# Designing a nanobody against an Acinetobacter OprD family porin

This site on an OprD family outer membrane porin from Acinetobacter posed a problem of mixed chemistry. Its strands placed charged and polar side chains among isoleucines, methionines and aromatics, so a binder had to cover greasy surface without leaving polar groups unpaired. All structures and binding outcomes here were computed predictions, not assay results.

Target, possibly one domain of the porin: PDGFLPETYFINWNATGFFKEDEKSYHVMYGYDFKDYVPGLNAMVKYVYGHDFKAANGEKNHETESNVILNYAFQQPYLKGFALQYIRIDYNVKHGNDFGEDRLFVNYTKKF

Starting nanobody: EVQLVESGGGLVQAGGSLRLSCVASGIPYDSYRMAWYRQPPGNERDWVATIFREDLYYADSVKGRFTVSRDNAKNTLYLQMNSLEPEDTATYYCWDDLFNIWGQGTLVTVSS

Predicted complex (target, then binder):
């Protein structure tokens, strides 16, 4: 369609990262390339929900994870090949340990 | 750009062993969630094994025979497959959860 919605990165495959015994899981994933506003900037968000697996205490459990990935490739000629990548991870589980993490990378890719 | 490239597949007799490699190129990965999947001929893609940070998970059909590991310094995920059976015949795919990317696969054929 017209690029109004972040549908360019929507992938509905069975692979989620939630694979515990008896677990049923679903994900949505949206990506957006900000090229029309901020050349070099793109974002992807992902949300995964999993349920019907068992916790260590035998009770039914559920878990979620949210991921945000921001990428910015520098547009200045003297910074060609340099990019920043920010990743946010938010993992939550009913019976278990939550996890949160921020990652920031500076990457360099040389083209031959 | 980030790519996953599998290698190490081939033809092996039942009872044999193979080690698959999945090299991530483009940017280094920290340890997070990565997995191996396989697609037997004419069938759907099945989960095989996952490494989540330092935790390892296996499908029942491969537990005790397959070992997943990761070398972060080489940005490489491994799948050691021992005691191979004809039903292990499949194209094996490496998958990264954060970026939701797949490799192109490596074919493993186990002959009786």
């Amino acid at each position: 369609p017209d690029g109004f919605l972040p549908e360019t990165y929507f992938i509905n495959w069975n692979a989620t990262g939630f694979f515990k015994e008896d677990e049923k899981s679903y994900h949505v994933m949206y990506g957006y390339d900000f090229k029309d506003y901020v050349p070099g900037l793109n974002a992807m968000v992902k949300y995964v929900y999993g349920h019907d697996f068992k916790a260590a205490n035998g009770e039914k459990n559920h878990e979620t994870e949210s991921n945000v990935i921001l990428n910015y490739a520098f547009q200045q000629p003297y910074l060609k090949g340099f990019a920043l990548q920010y990743i946010r991870i938010d993992y939550n589980v009913k019976h278990g340990n939550d996890f949160g993490e921020d990652r920031l990378f500076v990457n360099y890719t040389k083209k031959f | 750009e980030v790519q996953l490239v599998e290698s190490g597949g081939g033809l092996v007799q039942a009872g044999g062993s193979l080690r698959l490699s999945c090299v991530a190129s483009g940017i280094p990965y920290d340890s997070y969630r990565m997995a191996w999947y396989r697609q037997p001929p004419g069938n759907e893609r099945d989960w095989v094994a996952t490494i989540f940070r330092e935790d390892l998970y296996y499908a029942d059909s491969v537990k005790g025979r397959f070992t997943v590991s990761r070398d972060n310094a080489k940005n490489t995920l491994y799948l050691q497959m021992n005691s191979l059976e004809p039903e292990d015949t499949a194209t094996y795919y490496c998958w990264d959860d954060l970026f939701n990317i797949w490799g192109q696969g490596t074919l493993v054929t186990v002959s009786s």

Numbering runs sequentially along each chain, not by an antibody scheme. All edits were to the binder.

## Candidate 1

With leucine in place of Pro28, glycine in place of Tyr32 and proline in place of Leu98, predicted binding fell sharply. No reliable pose emerged. In CDR1, Pro28 had only grazed target Asn107, but Tyr32 had hydrogen-bonded to target Glu65. In CDR3, Leu98 had covered target Asn67, Ile87 and Ile89. No single edit could be blamed.

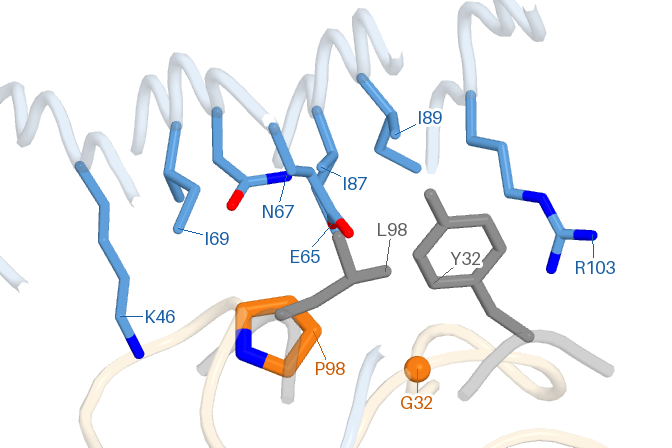
Proline in place of Leu98 and glycine in place of Tyr32 near target Glu65, Ile87 and Ile89, with old side chains gray, new ones orange and target residues blue. The close-ups each come from a single predicted structure, whose polar contacts are dashed; the text goes by what most predictions agree on, which may be fewer bonds.

## Candidate 2

For valine in place of Tyr32, modelled binding deteriorated greatly, leaving no credible pose. Tyrosine had paired its hydroxyl with target Glu65 while lying against target Ile89 and Phe99. Valine presumably lacked both the reach and the polar tip.

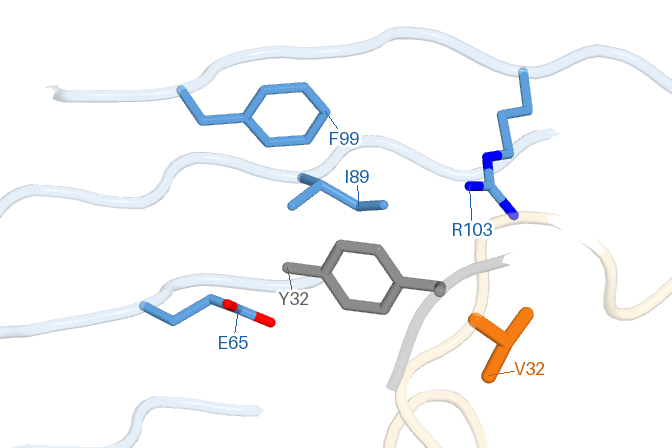
Valine in place of Tyr32, laid onto the earlier pose, beside target Glu65, Ile89 and Phe99.

## Candidate 3

As for asparagine in place of Pro28, histidine in place of Asp97 and aspartate in place of Asn100, the binder was predicted to bind better. This became the best design so far.

In CDR3, Asp97 had formed a salt bridge with target Lys46 but sat near the like-charged target Glu65. His97 kept the backbone hydrogen bond to Lys46 and hydrogen-bonded to target Glu65 and Asn67, plausibly relieving repulsion. Asn28 hydrogen-bonded to target Asn107 and touched target Phe105, while Asp100 stayed against target Met29. The pose shifted, adding a salt bridge from binder Asp30 to target Arg103 and a hydrogen bond from binder Tyr32 to target Asn67. The three edits shared the credit.

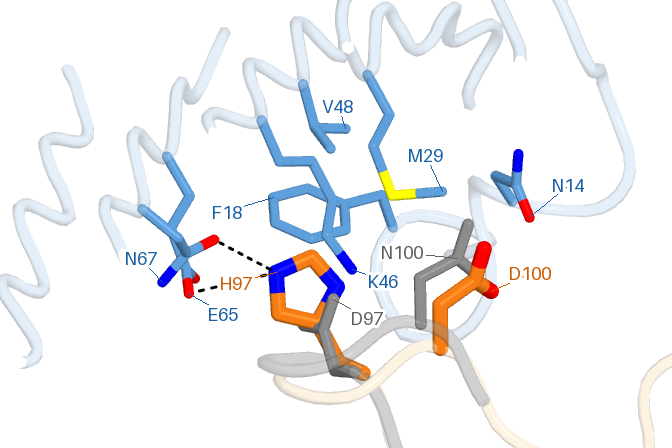
Histidine in place of Asp97 and aspartate in place of Asn100 near target Met29, Lys46, Glu65 and Asn67.

## Candidate 4

Given leucine in place of Ile27, tyrosine in place of Phe52 and glutamate in place of Asp100, the binder underperformed the best design so far in the prediction. Glu100 reached target His27 and formed a salt bridge with target Lys46. However, Leu27 loosened against target Asn107, Tyr52 in CDR2 kept target Tyr91 but lost target Phe99, and binder Asp30 released target Arg103. The new contacts apparently did not cover those losses.

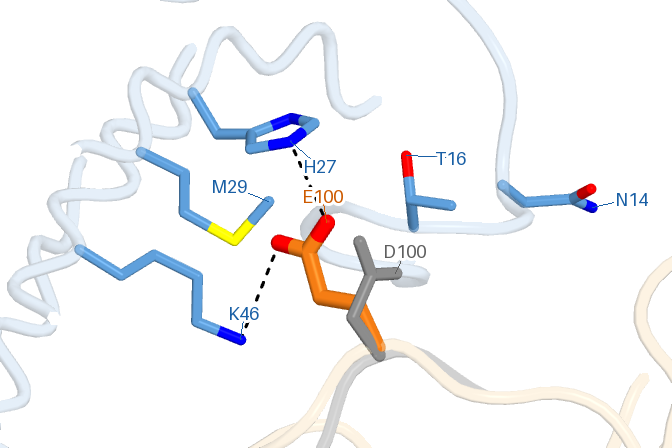
Glutamate in place of Asp100 beside target His27, Met29 and Lys46.

## Candidate 5

Serine in place of Asn28, glycine in place of Phe52 and tryptophan in place of Arg53 were expected to weaken the complex severely. The binder found no dependable pose. Asn28 had bonded to target Asn107, while Phe52 and Arg53 had together covered target Tyr91 and Phe99. Disturbing both loops may have been too much.

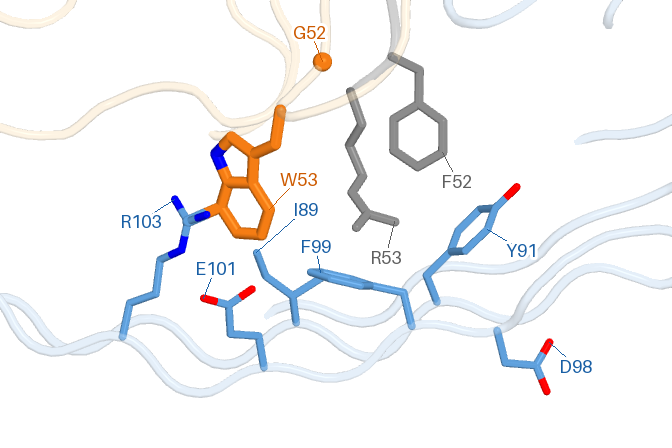
Tryptophan in place of Arg53 and glycine in place of Phe52 near target Tyr91 and Phe99.

## Candidate 6

Once proline stood in place of Asp100, predicted recognition of the target deteriorated. Proline still touched target Met29, but binder Asn28 lost its hydrogen bond to target Asn107, and binder Asp30 its salt bridge to target Arg103. Proline's constrained backbone may have altered the seating enough to disturb CDR1.

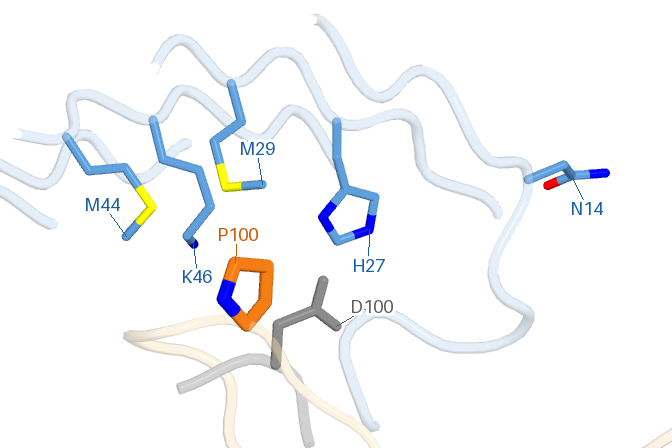
Proline in place of Asp100 near target Met29 and Lys46.

## Candidate 7

With phenylalanine in place of Leu98, computed binding was greatly reduced. The ring met the same target residues, Asn67, Ile69 and Ile87, although binder Asp30 no longer packed against target Arg103. The contacts hardly explained so large a drop; the ring may simply have fitted poorly.

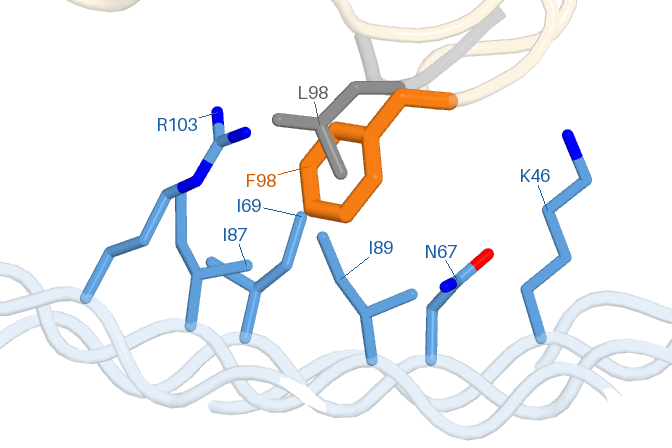
Phenylalanine in place of Leu98 among target Asn67, Ile69 and Ile87.

## Candidate 8

For valine in place of Asn28, proline in place of Tyr57 and leucine in place of Phe99, predicted binding fell far below the best design so far. Valine could not replace the side-chain hydrogen bond to target Asn107. Pro57 in CDR2 lost target Lys20, Leu99 in CDR3 lost target Ile69, and binder Asp30 parted from target Arg103. Any of these could have contributed.

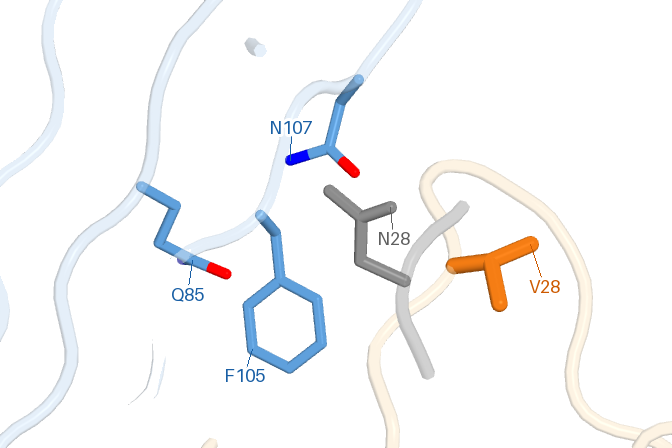
Valine in place of Asn28 beside target Phe105 and Asn107.

## Candidate 9

As for lysine in place of both Tyr32 and Arg33, with leucine in place of Asp100, modelled binding ended up far worse. No convincing pose remained. Tyr32 and Arg33 had both engaged target Glu65, and Asp100 had touched target Met29. Positive charge alone apparently could not substitute, though the leucine clouded that inference.

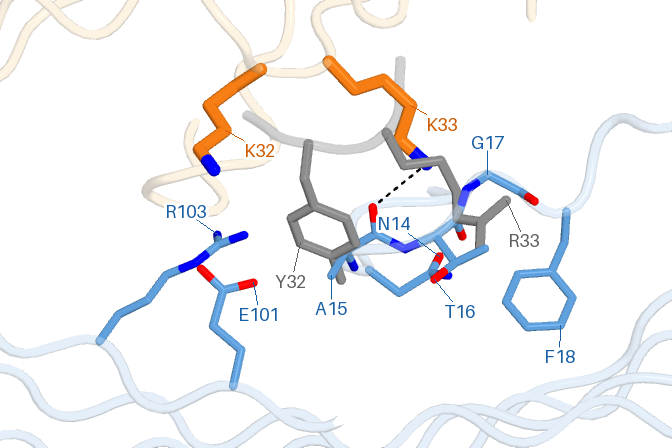
Lysine in place of both Arg33 and Tyr32, with target Gly17, Phe18, Glu101 and Arg103.

## Candidate 10

With tyrosine in place of Phe99, the binder was predicted to outperform the best design so far, and the edit was carried forward. Both rings rested on target Ile69, so the contacts did not explain the gain. A hydroxyl might suit a partly exposed position.

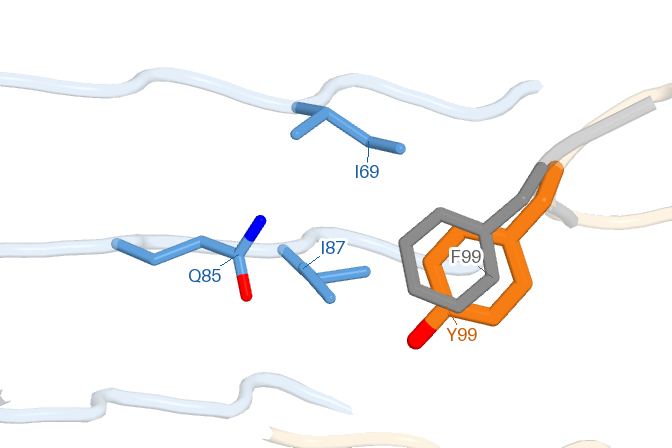
Tyrosine in place of Phe99 near target Ile69, Gln85 and Ile87.

## Candidate 11

Aspartate in place of Tyr57 was expected to leave the complex about as strong, and was not kept. It stayed against target Lys20 and added a salt bridge there, while binder Arg33 gained one with target Glu63. The cost of stripping water from these charges may have offset their attraction.

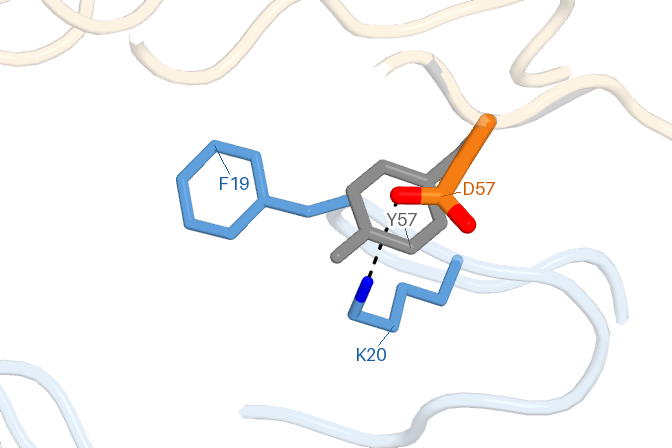
Aspartate in place of Tyr57 beside target Phe19 and Lys20.

## Candidate 12

When proline was put in place of Ile27, predicted recognition continued essentially unaltered. Isoleucine had packed against target Asn107, which proline only brushed, suggesting that this contact mattered little. Ile27 stayed.

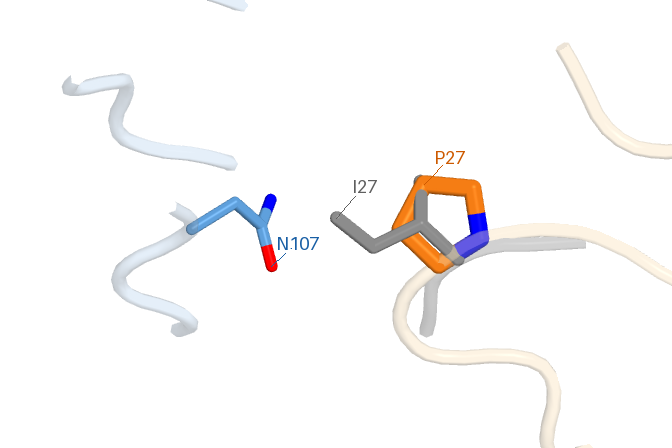
Proline in place of Ile27 beside target Asn107.

## Candidate 13

With tryptophan in place of Tyr57, glycine in place of His97 and proline in place of Asp100, predicted binding dropped steeply. Trp57 still met target Lys20, and Pro100 target Met29. Gly97 kept the backbone bond to target Lys46 but lost histidine's packing and its hydrogen bonds to target Glu65 and Asn67. The link from binder Asp30 to target Arg103 also broke. Losing histidine probably hurt, but the proline had already been unfavorable alone.

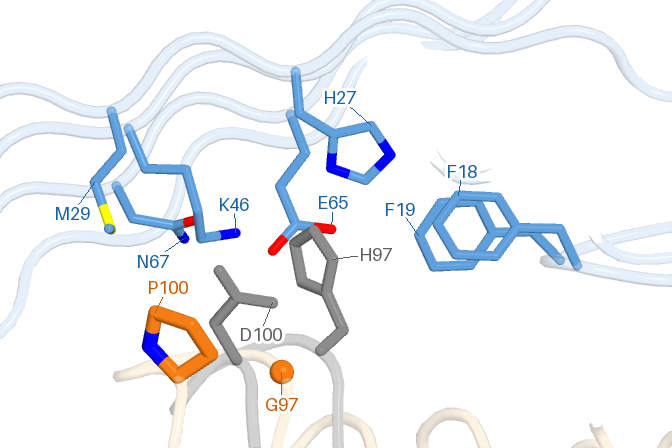
Glycine in place of His97 and proline in place of Asp100 near target Met29, Lys46, Glu65 and Asn67.

## Candidate 14

For methionine in place of Leu98, computed binding deteriorated. Methionine kept target Ile69 and Ile87 but traded target Asn67 for Ile89, and binder His97 stopped packing against target Lys46. Together with the phenylalanine result, this suggested that leucine's shape mattered beyond its hydrophobicity.

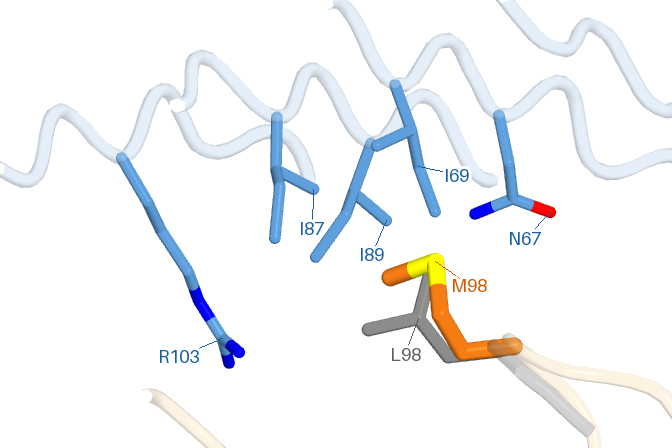
Methionine in place of Leu98 among target Asn67, Ile69, Ile87 and Ile89.

## Candidate 15

As for lysine in place of Tyr32, phenylalanine in place of Trp95 and serine in place of Tyr99, the binder was predicted to bind far worse. No trustworthy pose appeared. Besides Tyr32's hydrogen bonds, the edits removed CDR3's indole against target Phe18 and Phe19 and its ring on target Ile69. Their effects could not be separated.

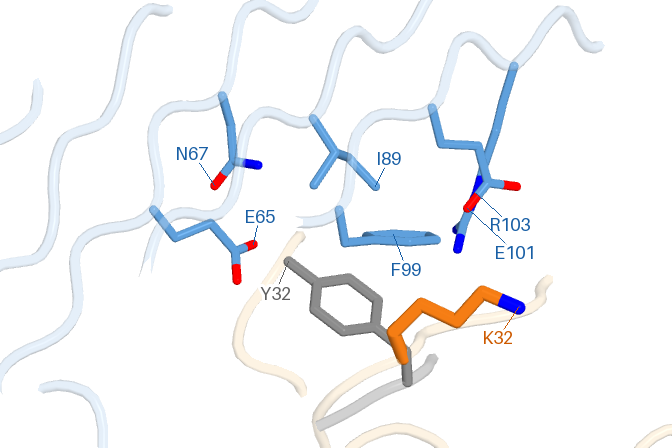
Lysine in place of Tyr32 near target Glu65, Asn67, Ile89 and Phe99.

## Candidate 16

Given glutamate in place of Tyr57, the modelled binder performed like the best design so far, which was retained. Glutamate lay against target Lys20 without a salt bridge, and framework Trp47 gained contact with target Phe18. As with aspartate, the ring seemed dispensable here.

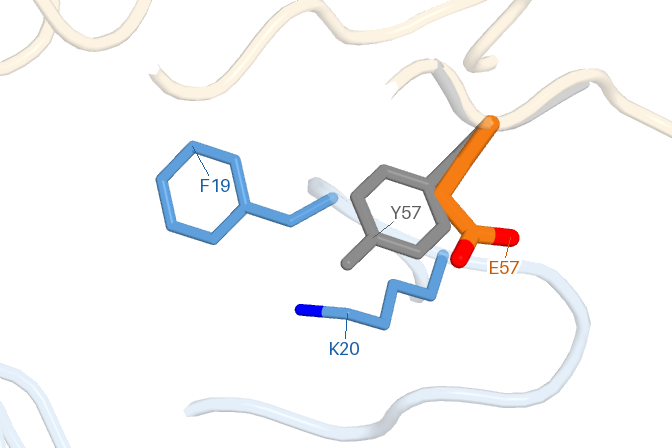
Glutamate in place of Tyr57 beside target Phe19 and Lys20.

## The final design

Candidate 10 was the overall best, carrying Asn28, His97, Tyr99 and Asp100. Its predicted binding was far better than the starting nanobody's, with a moderately confident interface.

Final sequence: EVQLVESGGGLVQAGGSLRLSCVASGINYDSYRMAWYRQPPGNERDWVATIFREDLYYADSVKGRFTVSRDNAKNTLYLQMNSLEPEDTATYYCWDHLYDIWGQGTLVTVSS

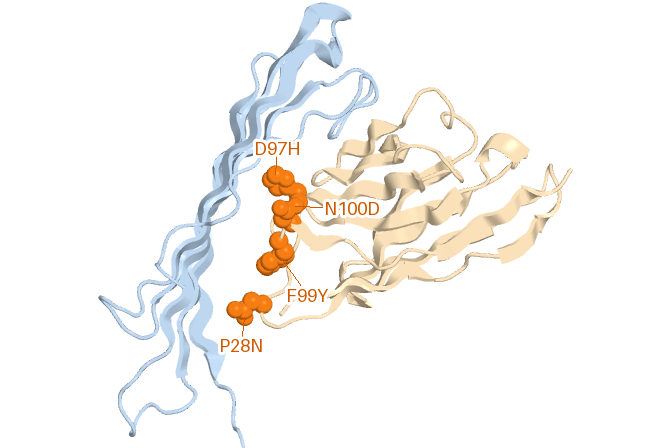
The whole final complex, target pale blue and binder pale orange, with side chains that differ from the start as orange spheres.

## What this target wanted

The predictions favored tyrosine at binder position 32, bonding to target Glu65 and Asn67 while covering hydrophobic surface. They favored leucine at 98 and tyrosine at 99 against the target's isoleucines. Histidine at 97, asparagine at 28 and aspartate at 100 were favored as a set, with histidine joining Tyr32 and Arg33 around target Glu65. Binder Trp47 and Trp95 covered the target's Phe19 loop, though neither was tested alone.

The modelling argued against replacing Tyr32, putting phenylalanine or methionine at 98, or putting proline at 100. Loss of the salt bridge between binder Asp30 and target Arg103 repeatedly accompanied weaker predicted binding. Position 27 tolerated proline and position 57 tolerated acids, but added salt bridges did not by themselves bring a predicted gain.